# Mutating a minibinder against GerPD

The target is the Sporosarcina spore germination protein GerPD: MSNTTRPGRNDAPICELLMNLPPLTALTEVVVDGIPFAVTSFININSDTNLAYFLSTVGTTLIVDCDSLSQVSF

The starting minibinder is: SDDLKEVLKKVEKLLDIIDDVGEDDIEELKKAVKEIAKNPAFKKMMNAILGLGDGDVEIIFGGKITKKQLKNFLSSMKEDLENFL

Predicted structure:
Amino acid sequence: MSNTTRPGRNDAPICELLMNLPPLTALTEVVVDGIPFAVTSFININSDTNLAYFLSTVGTTLIVDCDSLSQVSF
Amino acid sequence: SDDLKEVLKKVEKLLDIIDDVGEDDIEELKKAVKEIAKNPAFKKMMNAILGLGDGDVEIIFGGKITKKQLKNFLSSMKEDLENFL
């Protein structure tokens, strides 16, 4: 373990976070272009299309291009 | 099955023209993709592919969507439709 803290402010790519996140990880919210959506979980992400899939609190599957995500909350 | 064939035709038409779509016309393309994805048979197909039960499916576009991202959506839809049909 040789990780040093060199902050790239606002540089953490959400796509990369989701590609390393276990499927079905519990979430509370995703923000797309400033609009919040209440979710319960991350379903998965397709790295070939950059499409991320989330389950909303009302049971709707949300299909989002991960480059459009500005925030994910646990 | 006739509903999904009509969806596939619309997806194919959009793919045929997408490389010629200018930046000023991307919002119209975005609307066309969302309208296609509202088809209930398409939503049922997506839930089946994802291993989910009956539920709604919604595509959420960000404000700065690119032609590449829209082409990715359309290509994914076409592949899923062809495999399902």

All structures and effects described here come from a structural model: they are plausible predictions, untested by experiment.

## Variant 1

The binder receives proline in place of Gly62, aspartate in place of Ser76 and asparagine in place of Asp80. Loop residue Gly62 grazes target Val32, Asp33 and Ser68; in helix 4, Ser76 brushes target Thr49 and Asp80 has no steady partner.

The predicted effect is positive, and this variant becomes the template for further mutations. Asp76 hydrogen-bonds to target Asn46, Thr49 and Tyr53 and packs against Leu51, while Pro62 rests on target Asp33 and Ser68. A carboxylate can accept several hydrogen bonds, which probably suits this polar cluster, though no mutation is tested alone.

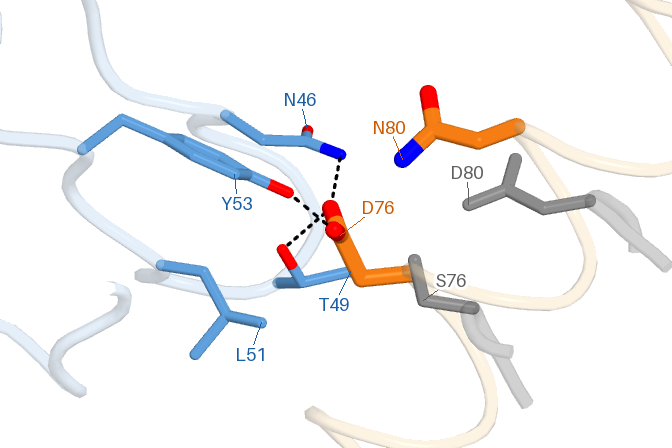
Aspartate in place of Ser76 and asparagine in place of Asp80 near target Asn46, Thr49 and Tyr53, with old side chains gray, new ones orange and target residues blue. Throughout, dashed lines are the polar contacts of just the one model drawn; the text counts only contacts that most of the models share.

## Variant 2

Next come aspartate in place of Glu58, leucine in place of Phe73 and serine in place of Asp76. Strand residue Glu58 pairs its backbone with target Thr61 and Ile63. Phe73, in helix 4, covers target Leu51, Ile63 and Asp65, and Asp76 bonds to the polar cluster.

The modelled interaction gets much weaker. Strand pairing survives, but Leu73 reaches only target Leu51 and Ser76 makes none of aspartate's hydrogen bonds. Both losses likely matter.

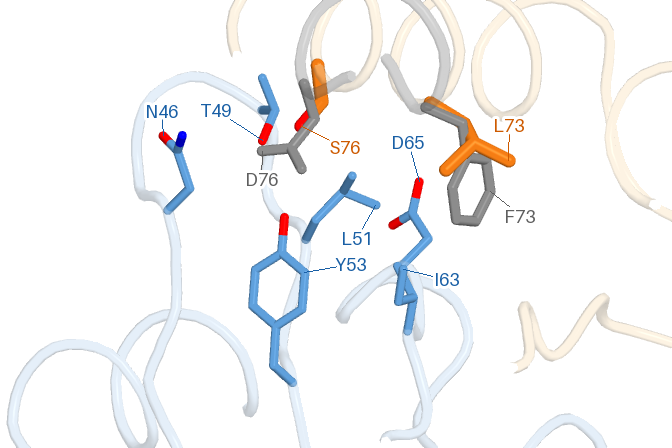
Serine in place of Asp76 and leucine in place of Phe73, with target Asn46, Leu51, Tyr53 and Ile63.

## Variant 3

Two binder loops change, with tyrosine in place of Leu52 and methionine in place of Ile60. Leu52 skims target Ile43 and Thr61; Ile60 nestles among target Val32, Phe37, Leu62 and Val64.

This variant underperforms badly in silico. Tyr52 gains target Leu24 and Ile43, but Met60 loses Val32. Flexible methionine may fit this hydrophobic patch less snugly than branched isoleucine.

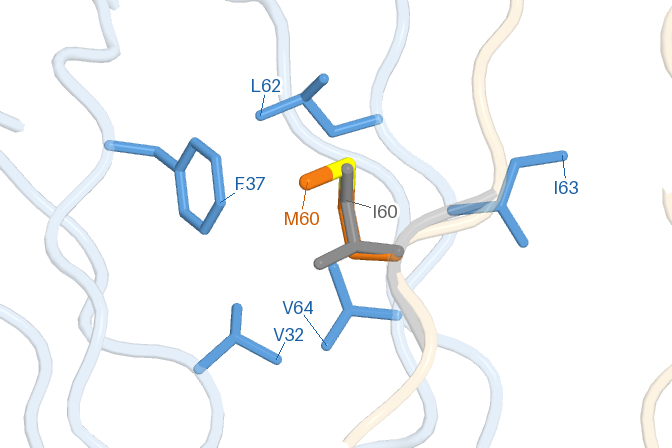
Methionine in place of Ile60, with target Val32, Phe37, Leu62 and Val64.

## Variant 4

This variant has leucine in place of Glu58, histidine in place of Glu79 and isoleucine in place of Asn80. Glu58 pairs with the target strand. In helix 4, Glu79 hydrogen-bonds to target Asn46, close to the like-charged Asp48, and Asn80 grazes target Tyr53.

The predicted effect is negative. Leu58 and Ile80 pack on target Leu62 and Tyr53 respectively, but His79 finds no steady partner and several contacts elsewhere lapse. The added hydrophobic contact apparently cannot compensate.

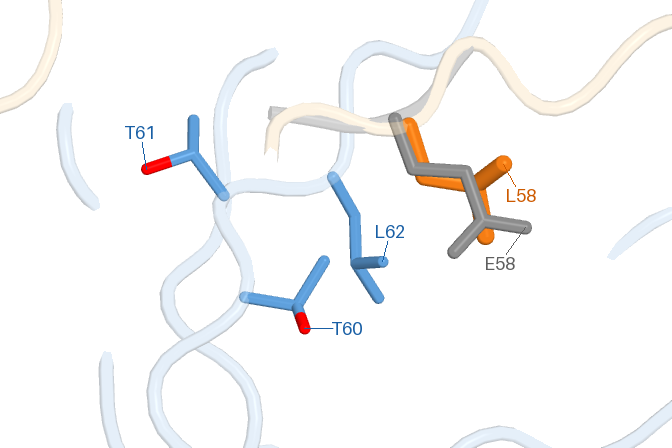
Leucine in place of Glu58, beside target Thr60, Thr61 and Leu62.

## Variant 5

Here the binder carries isoleucine in place of Glu58, valine in place of Ile60 and glycine in place of Pro62. The originals respectively pair with the target strand, fill the hydrophobic patch and lean on target Asp33 and Ser68.

The modelled interaction weakens. Ile58 adds packing on target Thr60, and Gly62 makes a backbone bond to target Asp65. Val60, however, misses target Leu62 and Val64, suggesting it is too small for the patch.

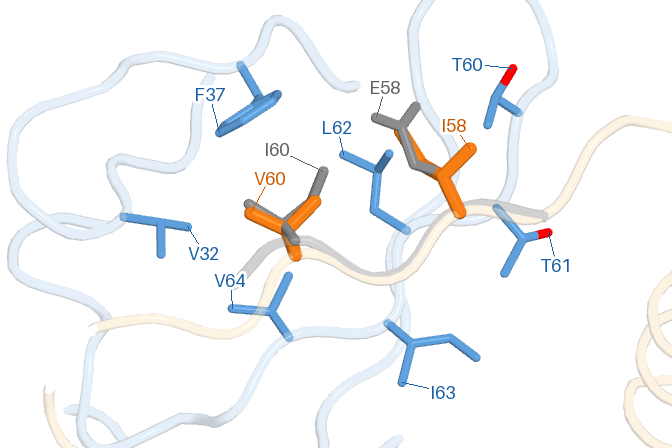
Valine in place of Ile60 and isoleucine in place of Glu58, with target Val32, Thr60, Leu62 and Val64.

## Variant 6

The mutations are tyrosine in place of Leu50, alanine in place of Ile59 and isoleucine in place of Asp76. Leu50, in helix 3, touches target Tyr53, strand residue Ile59 touches target Ile63, and Asp76 bonds to the polar cluster.

In silico, the variant underperforms severely, and no reliable binding arrangement emerges. Isoleucine cannot supply aspartate's hydrogen bonds and alanine offers little packing, but the cause remains uncertain.

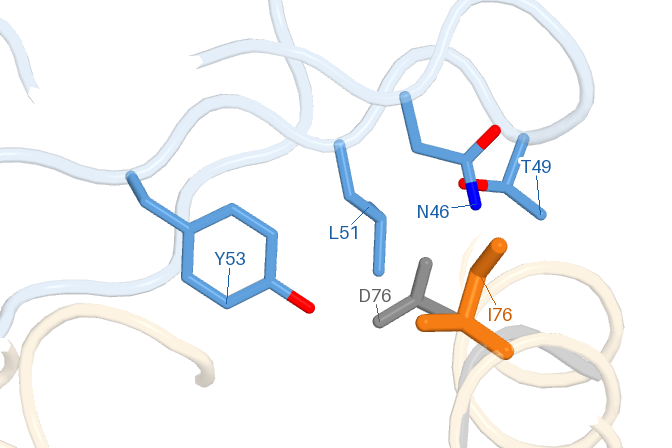
Isoleucine in place of Asp76, overlaid on the template's pose near target Asn46, Thr49 and Tyr53.

## Variant 7

Two aromatics enter: tyrosine in place of Gly55 and tryptophan in place of Phe73. The loop glycine lightly meets target Gly59, while Phe73 spans target Leu51, Ile63 and Asp65.

The predicted effect is strongly negative. Tyr55 packs on target Leu55 and Gly59, Trp73 trades target Asp65 for Val64, and binder Asp56 loses its packing on target Thr60. The extra bulk may disturb the fit, although the contacts hardly explain so large a drop.

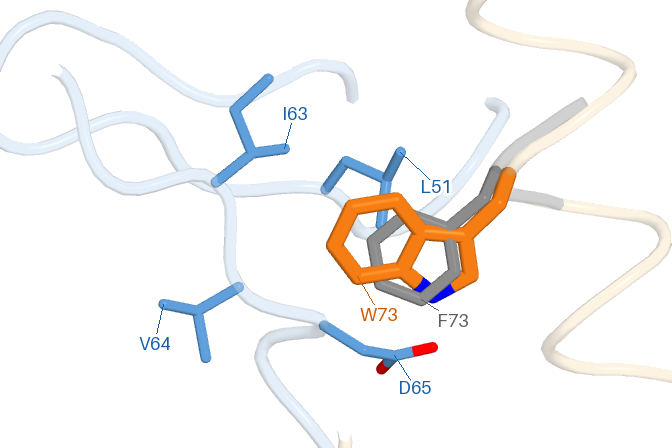
Tryptophan in place of Phe73, with target Leu51, Ile63, Val64 and Asp65.

## Variant 8

Helix 4 takes tyrosine in place of Phe73 and aspartate in place of Glu79. Phe73 lies over target Leu51, Ile63 and Asp65; Glu79 bonds to target Asn46.

The template outperforms this variant in silico. Tyr73 hydrogen-bonds to the backbone of target Asp65 but gives up Ile63, and Asp79 scarcely reaches target Asn46. The new bond probably does not repay those losses.

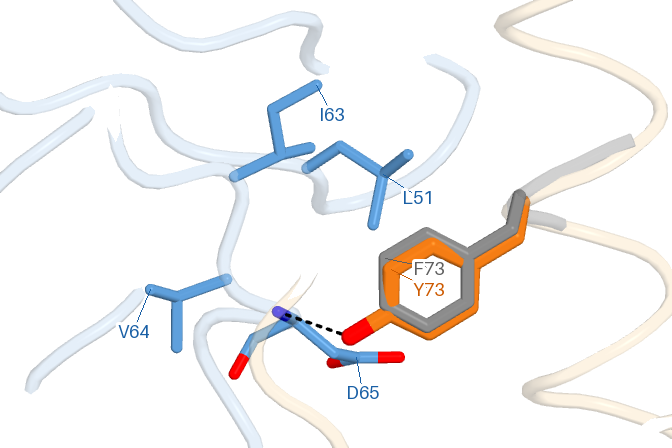
Tyrosine in place of Phe73, with target Leu51, Ile63 and Asp65.

## Variant 9

Two starting residues return, with glycine in place of Pro62 and serine in place of Asp76. Pro62 contacts target Asp33 and Ser68, and Asp76 engages target Asn46, Thr49, Leu51 and Tyr53.

The modelled interaction gets weaker. Gly62 and nearby loop residues form new backbone bonds, but Ser76 has no steady contact and binder Glu79 releases target Asn46. This suggests that Pro62, Asp76 or both contribute to the first variant's gain.

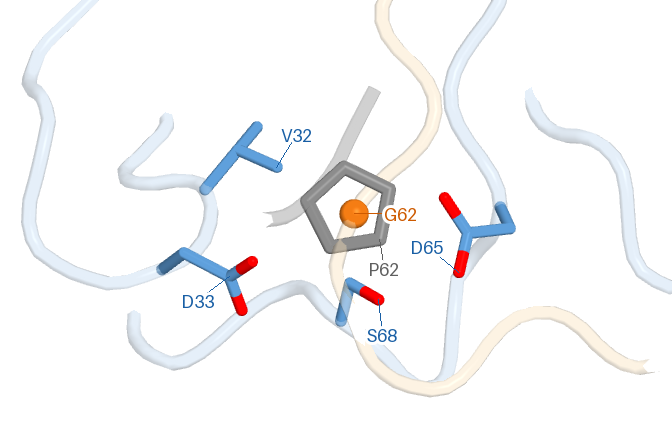
Glycine in place of Pro62, near target Asp33, Asp65 and Ser68.

## Variant 10

The binder now has lysine in place of Met46, arginine in place of Ile60 and serine in place of Asn72. Met46, in helix 3, packs on target Tyr53, Ile60 occupies the hydrophobic patch, and Asn72, in helix 4, meets target Thr49.

A large negative effect is predicted, and the binder shifts. Arg60 abandons target Val32, Phe37 and Val64, Lys46 has no steady partner, and Ser72 only brushes target Thr49. Charged side chains likely suit the two hydrophobic contacts poorly.

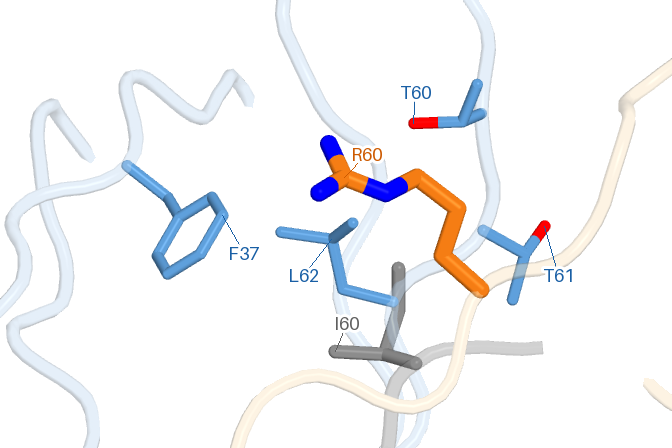
Arginine in place of Ile60 near target Phe37, Thr60 and Leu62, with the template overlaid on the variant's pose.

## Variant 11

This variant combines tryptophan in place of Leu50, glutamine in place of Pro62 and isoleucine in place of Phe73. Leu50 touches target Tyr53, Pro62 touches Asp33 and Ser68, and Phe73 covers Leu51, Ile63 and Asp65.

It falls far short of the template in silico. Trp50 extends to target Ile43 and Asn44, and Gln62 packs on target Val32, Asp33 and Ile35. Yet Ile73 keeps only target Leu51, as leucine did, hinting that this site needs a ring's breadth.

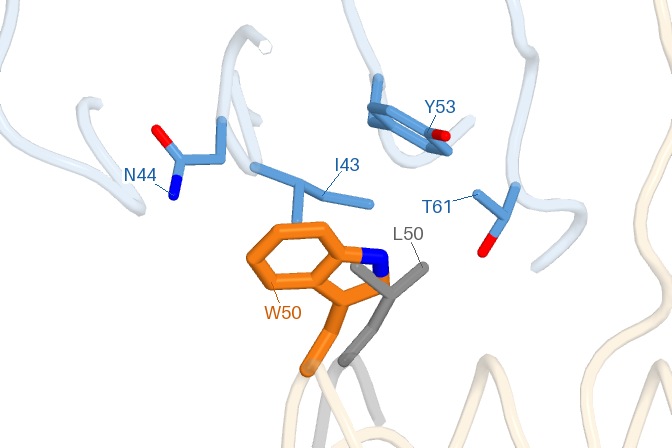
Tryptophan in place of Leu50, with target Ile43, Asn44 and Tyr53.

## Variant 12

Helix 4 receives lysine in place of Gln69 and proline in place of Leu81. Gln69 rests against target Asp65; Leu81 has no lasting target contact.

The modelled interaction becomes far weaker, and the binder changes position. Despite its opposite charge, Lys69 merely grazes target Asp65. Proline lacks the backbone NH that helices rely on, so Pro81 may harm the binder's own fold.

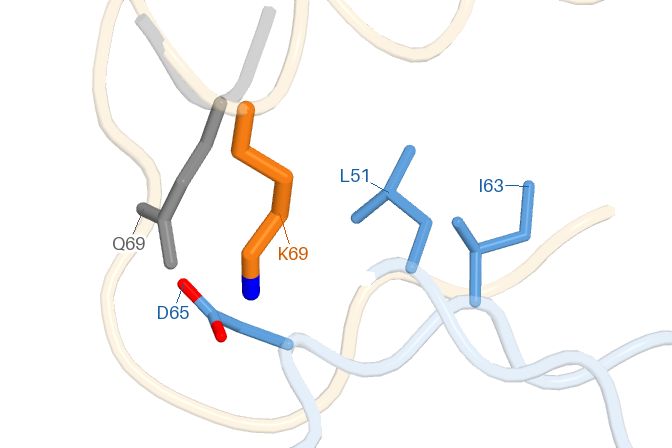
Lysine in place of Gln69 near target Leu51, Ile63 and Asp65, with the template overlaid on the variant's pose.

## Variant 13

The changes are glutamate in place of Met46, which packs on target Tyr53, and tryptophan in place of Ile60, which sits among target Val32, Phe37, Leu62 and Val64.

The predicted effect is sharply negative, with no trustworthy placement of the binder. Tryptophan may overfill the patch, and glutamate is probably a poor substitute for methionine against an aromatic ring.

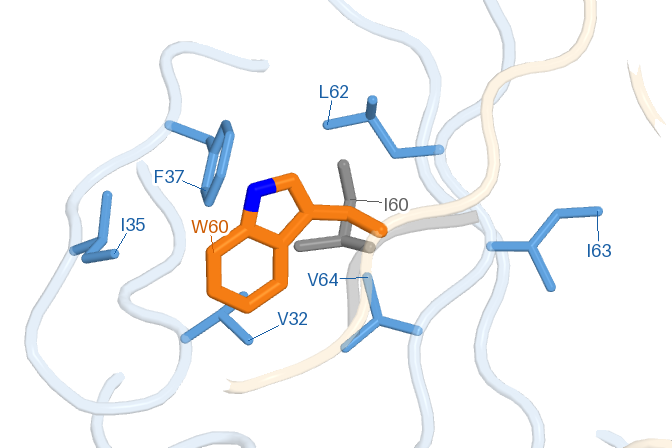
Tryptophan in place of Ile60, with target Val32, Phe37, Leu62 and Val64.

## Variant 14

This variant carries arginine in place of both Asp56 and Glu58, and methionine in place of Asn72. Loop residue Asp56 packs on target Thr60 and joins Glu58 in backbone pairing with the target strand; Asn72 touches target Thr49.

It underperforms heavily in silico, and the model cannot dock it with confidence. Two charge reversals might unsettle the paired segment, but there are no dependable contacts to confirm this.

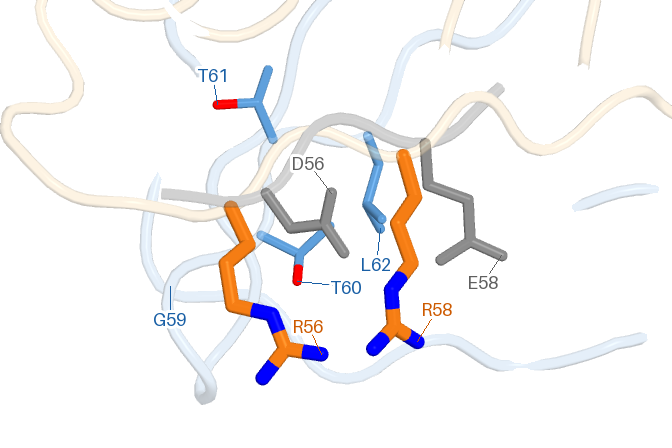
Arginine in place of Asp56 and Glu58, overlaid on the template's pose beside target Thr60, Thr61 and Leu62.

## Variant 15

The binder takes phenylalanine in place of Val57, histidine in place of Gln69 and glycine in place of Ser75. Strand residue Val57 packs on target Ile63; in helix 4, Gln69 meets target Asp65 and Ser75 skims target Thr49.

The modelled interaction weakens greatly as the binder shifts. His69 hydrogen-bonds to target Asp65, but Phe57 contacts Thr61 instead of Ile63, and helix 3 loses its packing on target Tyr53. The ring may displace the strand, while glycine may loosen helix 4.

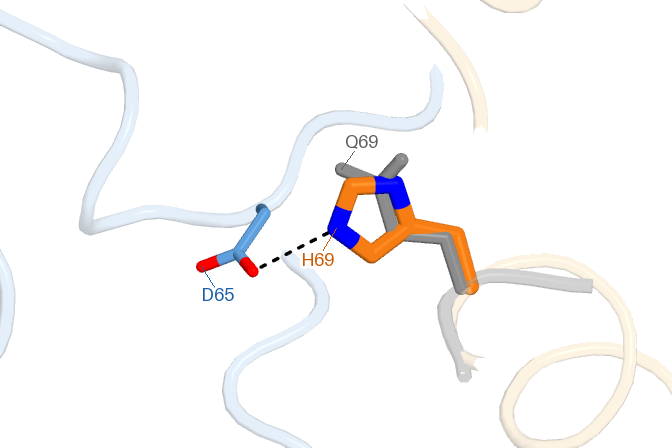
Histidine in place of Gln69 beside target Asp65, with the template overlaid on the variant's pose.

## Variant 16

The mutations are lysine in place of Gly63, a loop residue whose backbone bonds to target Asp33, and valine in place of Ser75, which skims target Thr49.

This variant outperforms the template in silico and replaces it. Lys63 keeps the backbone bond, and Val75 packs on target Thr49. Valine's methyl groups plausibly improve the fit, and lysine may complement the nearby negative charge, though no salt bridge appears.

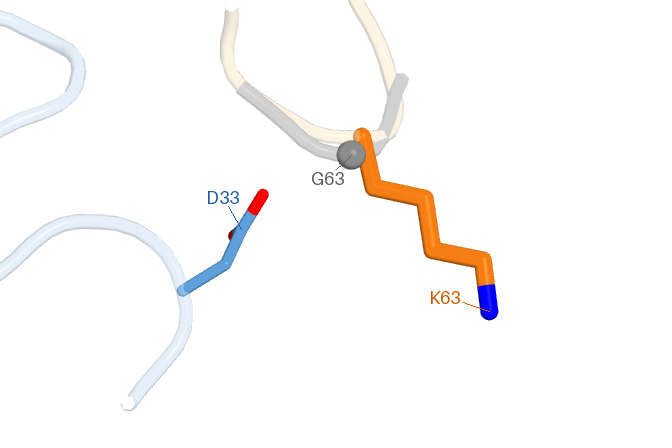
Lysine in place of Gly63, beside target Asp33.

## Variant 17

The new template receives methionine in place of Pro62, which now rests on target Ser68, and isoleucine in place of Asp76, which bonds to target Asn46, Thr49 and Tyr53.

The predicted effect is very negative, and no credible complex forms. Both variants with Ile76 end this way, consistent with a need for hydrogen bonding here, although losing proline's rigidity could also contribute.

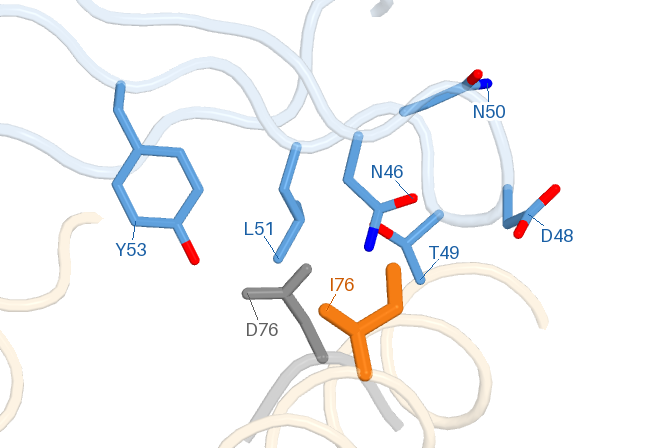
Isoleucine in place of Asp76, overlaid on the template's pose near target Asn46, Thr49 and Tyr53.

## What the predictions favor against GerPD

The best design is variant 16: SDDLKEVLKKVEKLLDIIDDVGEDDIEELKKAVKEIAKNPAFKKMMNAILGLGDGDVEIIFPKKITKKQLKNFLVDMKENLENFL

With Pro62, Lys63, Val75, Asp76 and Asn80 carried forward, it far outperforms the starting binder in silico, and its interface is confidently modelled.

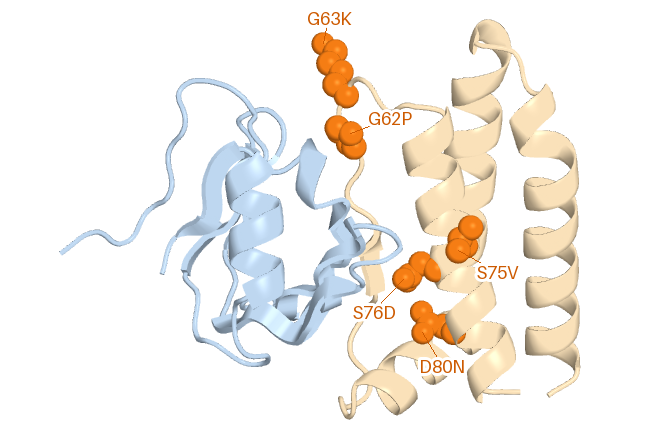
The final complex, with the target pale blue, the binder pale orange and side chains that differ from the start as orange spheres.

Because mutations come in groups, individual preferences are inferred. The predictions favor a binder that pairs Asp56, Glu58 and Ile60 through their backbones with target Thr61 and Ile63. Branched hydrophobic residues support this pairing: Val57 and Ile59 against target Ile63, and Ile60 among target Val32, Phe37, Leu62 and Val64. The following loop favors Pro62 against target Ser68 and a backbone bond from Lys63 to target Asp33.

Helix 4 is best served by phenylalanine at 73, over target Leu51 and Ile63, and aspartate at 76, bonding to target Asn46, Thr49 and Tyr53. Binder Asn72, Glu79 and Asn80 extend that polar network, while Val75 packs on target Thr49. From helix 3, hydrophobic Met46 and Leu50 cover target Tyr53 and Ile43.

The predictions discourage resizing Ile60 or Phe73, putting charge at binder position 46 or 60, removing the carboxylate at 76, and placing proline or glycine in helix 4. Gaining a new contact at the expense of these established ones is not expected to strengthen binding.